# Designing a minibinder for a Kribbella MarR family regulator

The target is a MarR family winged helix-turn-helix transcriptional regulator from Kribbella.

Target sequence: MLNEAESRAWRNVAMMLHLVETMLERQVQREAGISHAHYKILVLLGDSPDRTLQLKALAQTLQFSISRISHAVTRLEGLGLVVRSPVPQVGKAFQATVTAAGLDVLRRVAPIQSEAIRQQIFGPLSSGEVELLDRIAVAIVGELAEPERP

Starting binder: MKSPARREFEAFERRYERYKRAWFRFVNSDDDDDDDEKKRKLRVLGSLLIAFYFTKDGFEAALEKEEEEE

All structures and binding effects described here come from computation, not experiment.

## The binder's two helices and connecting loop

The first mutant combines K20->Q, D33->E, K39->P and L42->F. In the starting binder, K20 rests against target D47, while loop residue D33 forms a salt bridge with target K56 and a hydrogen bond with target Q60. In helix 2, K39 grazes target Q63 and L42 packs against target Q60. The set is computed to be strongly unfavorable, and no reliable binding pose emerges. Proline tends to disrupt helices, making P39 a suspect, but no mutation is isolated.

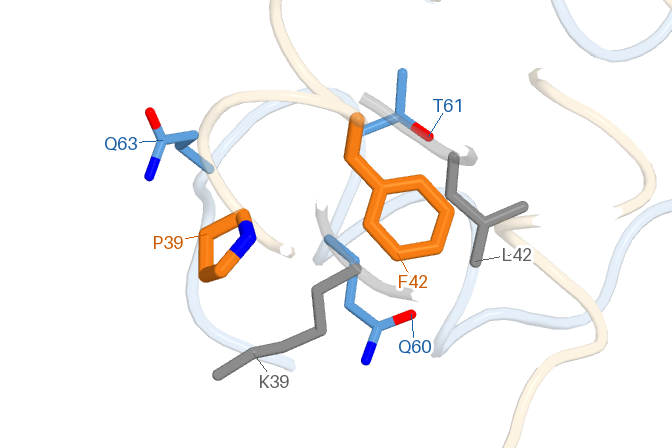
L42->F and K39->P near target Q60, T61 and Q63, with old side chains in gray, new ones in orange and target residues in blue. The close-ups each come from a single predicted structure, whose polar contacts are dashed; the description keeps to bonds found in a majority of the models.

G58->A adds a methyl group at a helix 2 position with no steady target contact. This too is computed to be highly unfavorable, leaving the binder without a dependable pose. Alanine usually suits helices better than glycine, so one possible explanation is a lack of room for any side chain.

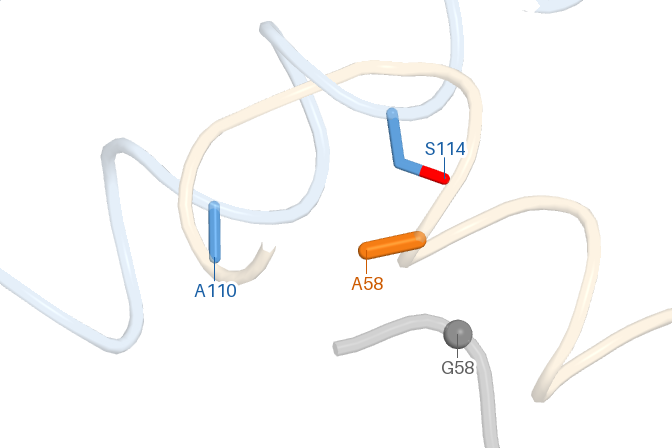
G58->A laid onto the earlier pose, near target A110 and S114.

Next come D31->E, L42->I, F54->V and D57->R. Loop residue D31 has no steady partner, and L42 touches target Q60. F54 packs against target L24, Q113 and I117 and makes a backbone hydrogen bond with target S114, while D57 lies against target A110 and P111. Together the mutations are computed to be favorable, and this mutant becomes the template, the best design so far, on which further mutations are made.

I42 now reaches target T61 as well as Q60, and binder K20 gains a hydrogen bond to the backbone of target D47. V54 touches only target Q113 and S114, and E31 remains free. R57 packs against target A110, although it sits near the like charge of target R107. A closer fit at position 42 may help, but the credit belongs to the group.

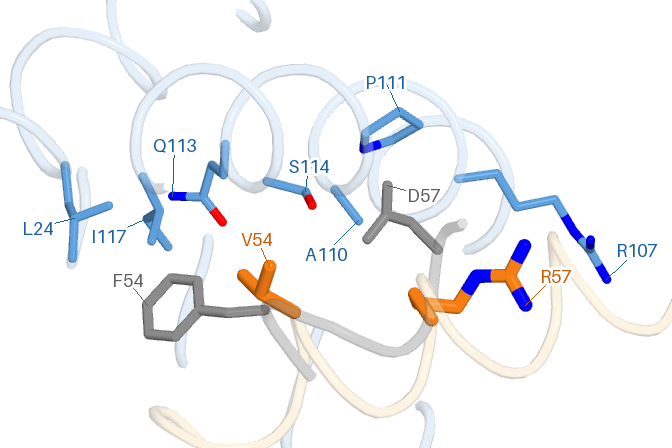
F54->V and D57->R among target L24, R107, A110, P111, Q113, S114 and I117.

Another mutant carries A22->K, F24->M, K41->F and Y53->R. Binder A22 has no steady contact and K41 only brushes target E146 and P147. The aromatic residues are more engaged, F24 with target S48, P49 and L53, and Y53 with target V43, L106 and A110. The combination is computed to be very unfavorable, with no trustworthy pose. Losing the F24 ring or pushing a charge into the nonpolar surroundings of position 53 could each contribute.

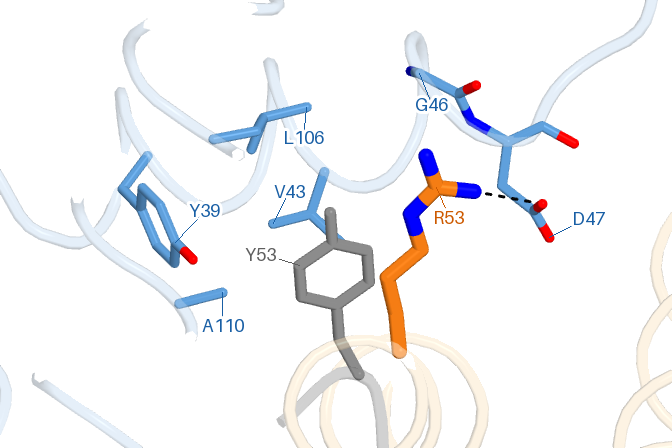
Y53->R near target Y39, V43, G46, D47, L106 and A110.

## Along helix 2

F52->M replaces a ring that has no lasting target contact with a flexible nonpolar chain. The change is computed to be favorable and enters the template. M52 makes no steady contact either, so the interface does not explain the gain; packing within the binder might.

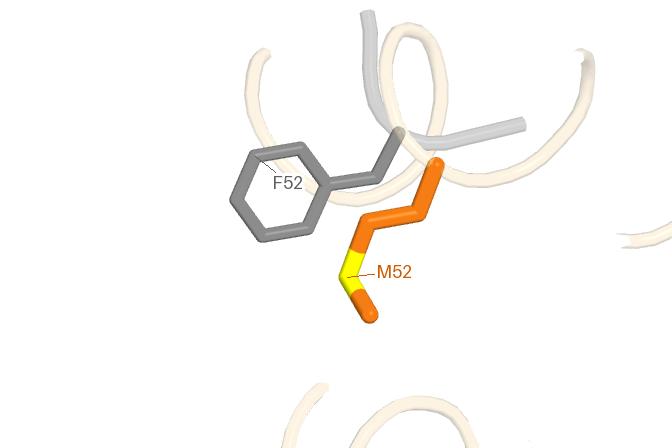
F52->M, with no target residue close enough to draw.

G58->A is now tried on this template, where the glycine lightly touches target S114. Its effect is computed to be severely unfavorable, and the pose becomes uncertain. The nearness of target S114 fits the idea that a methyl group would crowd this spot.

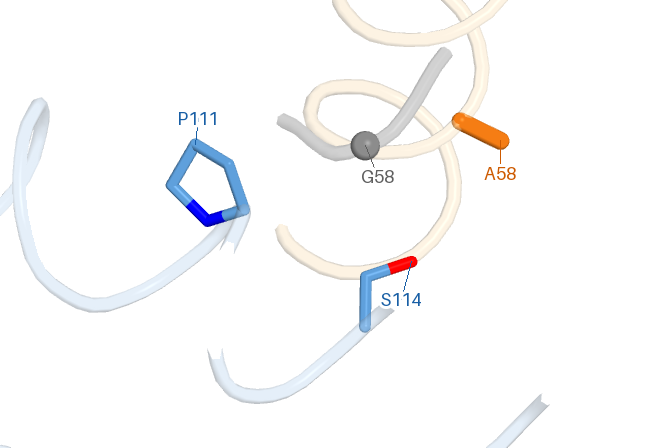
G58->A laid onto the template's pose, near target P111 and S114.

The following mutant joins R25->E and V44->I with G58->A. Binder R25 has no regular partner, V44 packs against target A145, and G58 skims target S114. The trio is computed to be strongly unfavorable and yields no credible pose. Since G58->A does this alone, we learn little about the other two mutations.

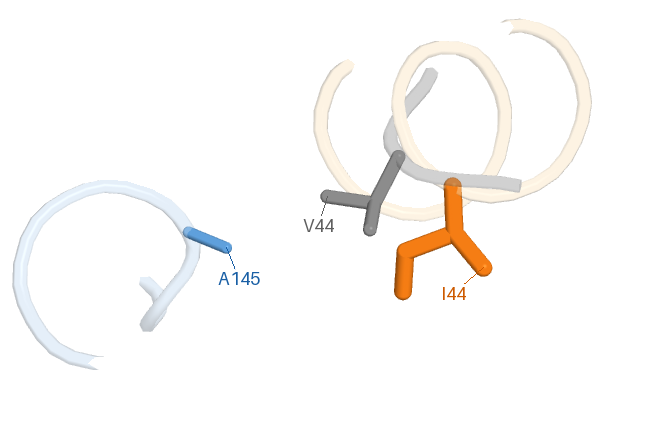
V44->I laid onto the template's pose, beside target A145.

I42->M puts a longer, unbranched side chain where isoleucine packs against target Q60 and T61. The swap is computed to be roughly neutral, so I42 stays. M42 keeps only the contact with target Q60, and binder Y53 loses one with target D47. These small packing differences seem to matter little.

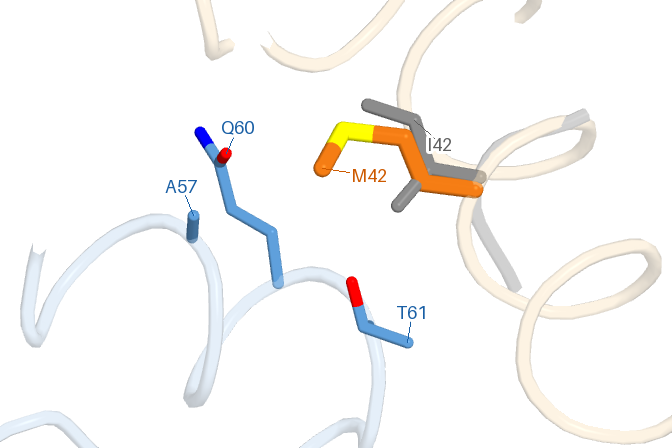
I42->M beside target A57, Q60 and T61.

A61->S adds a hydroxyl to a binder residue lacking any steady target contact. The computed effect is negligible, and alanine is kept. Serine finds no partner either, which probably explains the indifference.

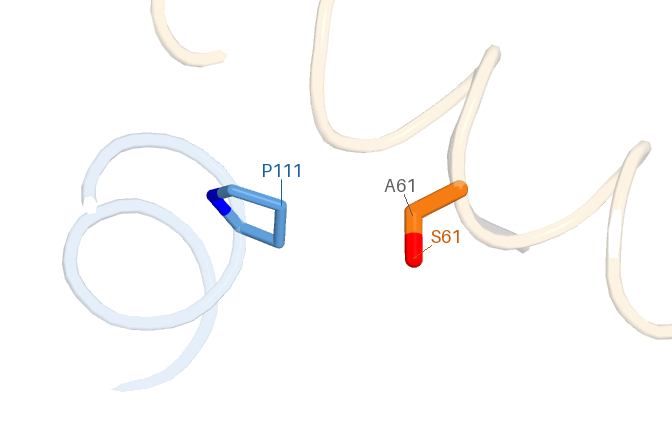
A61->S near target P111.

## The ends of the helices

A5->L enlarges a residue near the start of helix 1 that makes no steady contact with the target. This mutation is computed to be favorable and is carried forward. L5 also stays out of contact. Elsewhere, binder V54 loses its packing against target Q113, and binder R57 is again close to target R107. Neither shift explains an improvement, so the benefit may be indirect.

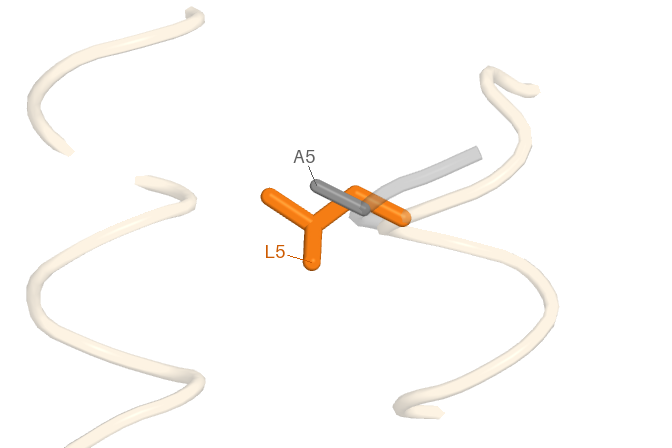
A5->L, with no target residue near enough to show.

With L5 in place, G58->A is tested at the far end of the helix 2 contact surface, where glycine still grazes target S114. Once more it is computed to be highly unfavorable, with no reliable pose. The same result on different templates suggests a real steric limit in the model.

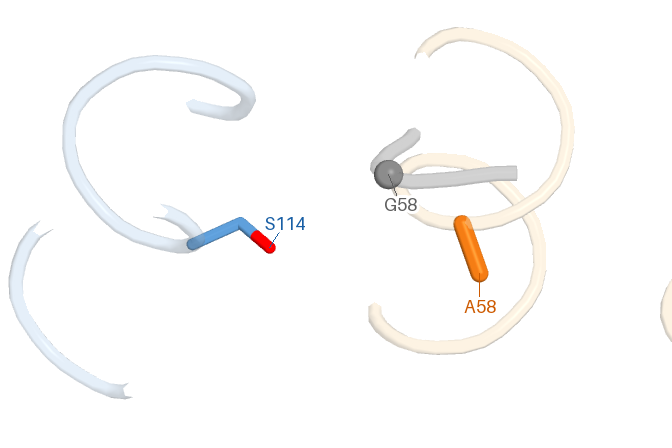
G58->A laid onto the template's pose, beside target S114.

## The face toward target D47 and T61

R43->Y, S47->Q and Y53->S arrive together in helix 2. Binder R43 packs against target Q63, S47 has no steady contact, and Y53 spans target V43, D47, L106 and A110. The three are computed to be favorable, giving a new template.

Y43 retains the contact with target Q63, and the longer Q47 reaches the backbone of target T61 to form a hydrogen bond. S53 only brushes target V43 and D47. Meanwhile binder R57 leaves target R107, forms a salt bridge with target D47 and packs against target L106, and binder V54 regains target Q113. Removing the ring at position 53 may give R57 room to trade a repulsion for an attraction, although no single mutant tests this.

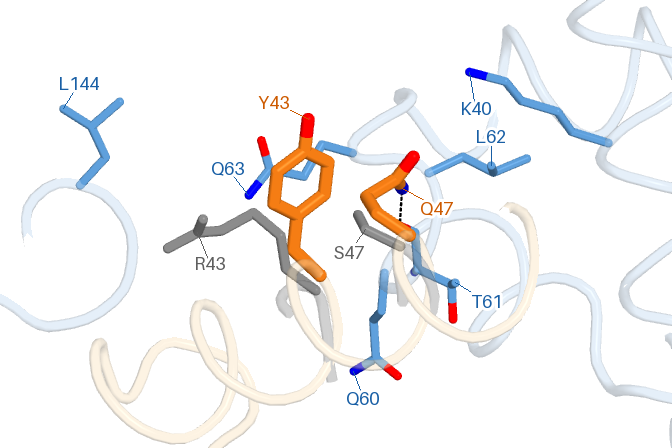
R43->Y and S47->Q near target K40, Q60, T61, L62, Q63 and L144.

## The edges of the interface

A22->L places a larger nonpolar residue in helix 1, where alanine has no consistent target contact. Predicted binding is essentially unchanged, and A22 remains. The leucine likewise finds nothing steady to pack against.

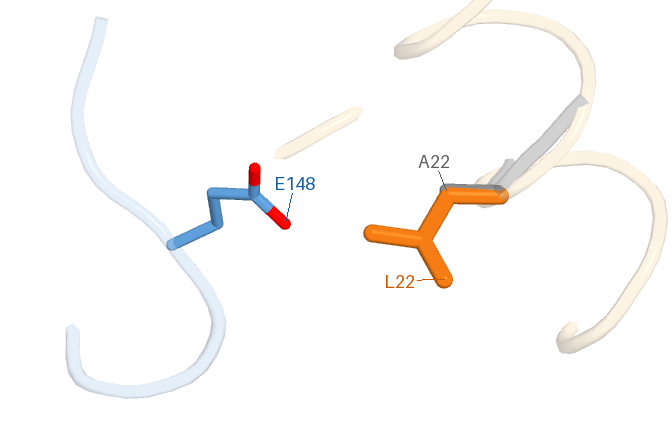
A22->L near target E148.

K41->Y replaces a binder lysine that just reaches target E146. This is computed to be neither favorable nor unfavorable, and the template stands. Y41 brushes target P147 instead, apparently exchanging one marginal contact for another.

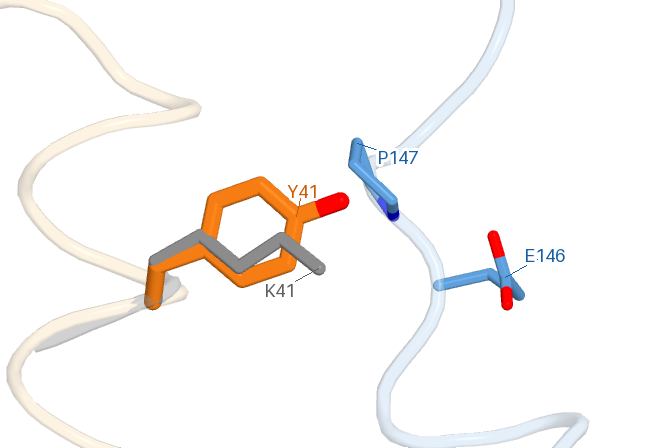
K41->Y beside target E146 and P147.

K38->L, I42->T and Y43->K alter the start of helix 2. Binder K38 grazes target Q60, I42 packs against target Q60 and T61, and Y43 lies against target Q63. The set is computed to be unfavorable and is dropped.

Each new side chain keeps the same neighbors, and binder V27 gains a contact with target A57. However, the hydrogen bonds from binder D33 to target Q60 and from binder Q47 to the target T61 backbone disappear. The new residues may seat the helix less well, though which is responsible is unclear.

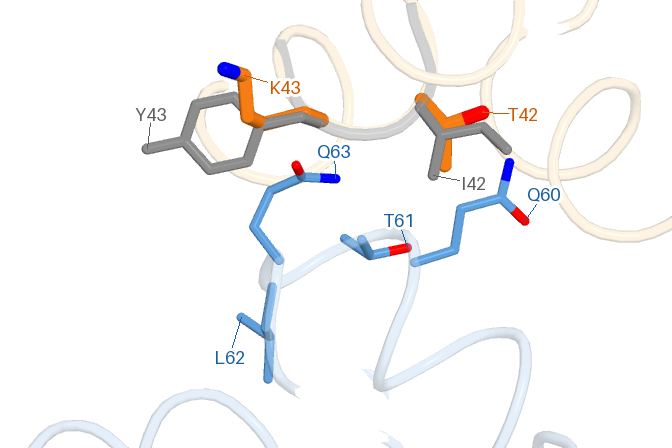
Y43->K and I42->T beside target Q60, T61, L62 and Q63.

K65->E reverses a charge late in helix 2, at a position without steady target contacts. The reversal is computed to be about neutral and is not adopted. E65 also has no partner, so the target probably senses little of either charge.

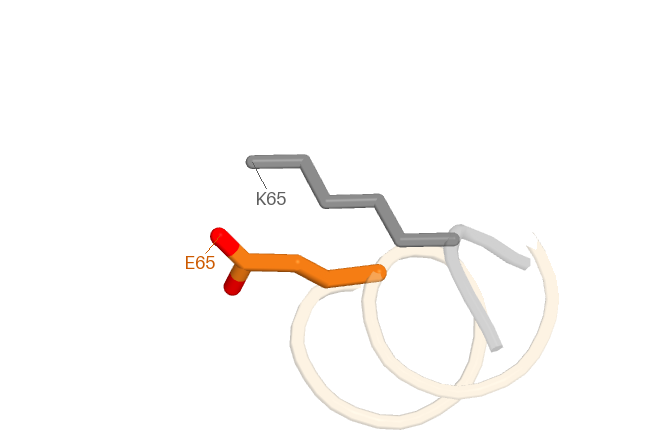
K65->E, with no target residue within drawing range.

## What the target wants from a binder

The best design carries A5->L, D31->E, L42->I, R43->Y, S47->Q, F52->M, Y53->S, F54->V and D57->R. It is computed to be far more favorable than the start, with a confidently predicted interface.

Final binder: MKSPLRREFEAFERRYERYKRAWFRFVNSDEDDDDDEKKRKIYVLGQLLIAMSVTKRGFEAALEKEEEEE

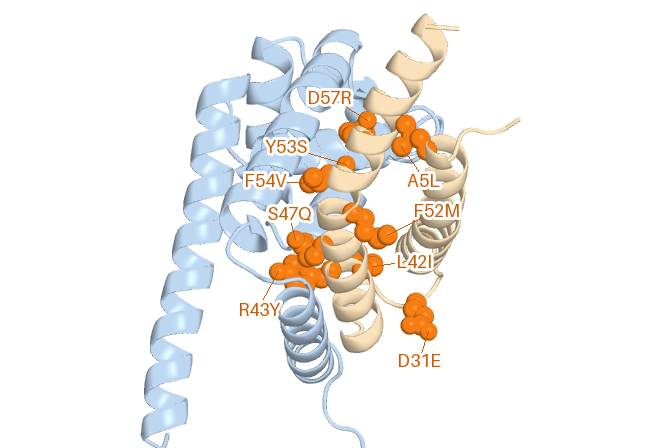
The final complex, with the target in pale blue, the binder in pale orange and side chains that differ from the start as orange spheres.

The predictions favor a binder that surrounds target D47 with polar partners: hydrogen bonds from binder Y16 and K20, and salt bridges from binder K56 and R57. Binder D33 supplies a negative charge for target K56 and a hydrogen bond for target Q60, while binder W23 and Q47 hydrogen-bond to target T61.

Nonpolar packing completes the modelled interface. The rings of binder W23 and F24 cover target L44, S48, P49 and L53, and binder I50 meets target K40 and L44. Binder R40 and V44 rest against target P147 and A145. Many of these residues were never varied alone, so their importance is inferred from their contacts.

Along helix 2, the predictions favor isoleucine or methionine at 42 and, as parts of combined changes, tyrosine at 43, glutamine at 47, smaller side chains at 53 and 54, and arginine at 57. L5 and M52 are predicted to help without steady target contact, while positions 22, 41, 61 and 65 tolerate the single substitutions tried. The clearest warning is to keep glycine at binder position 58, where even alanine is computed to be strongly unfavorable. Proline at 39 and arginine at 53 also merit caution, though each appears only alongside other mutations.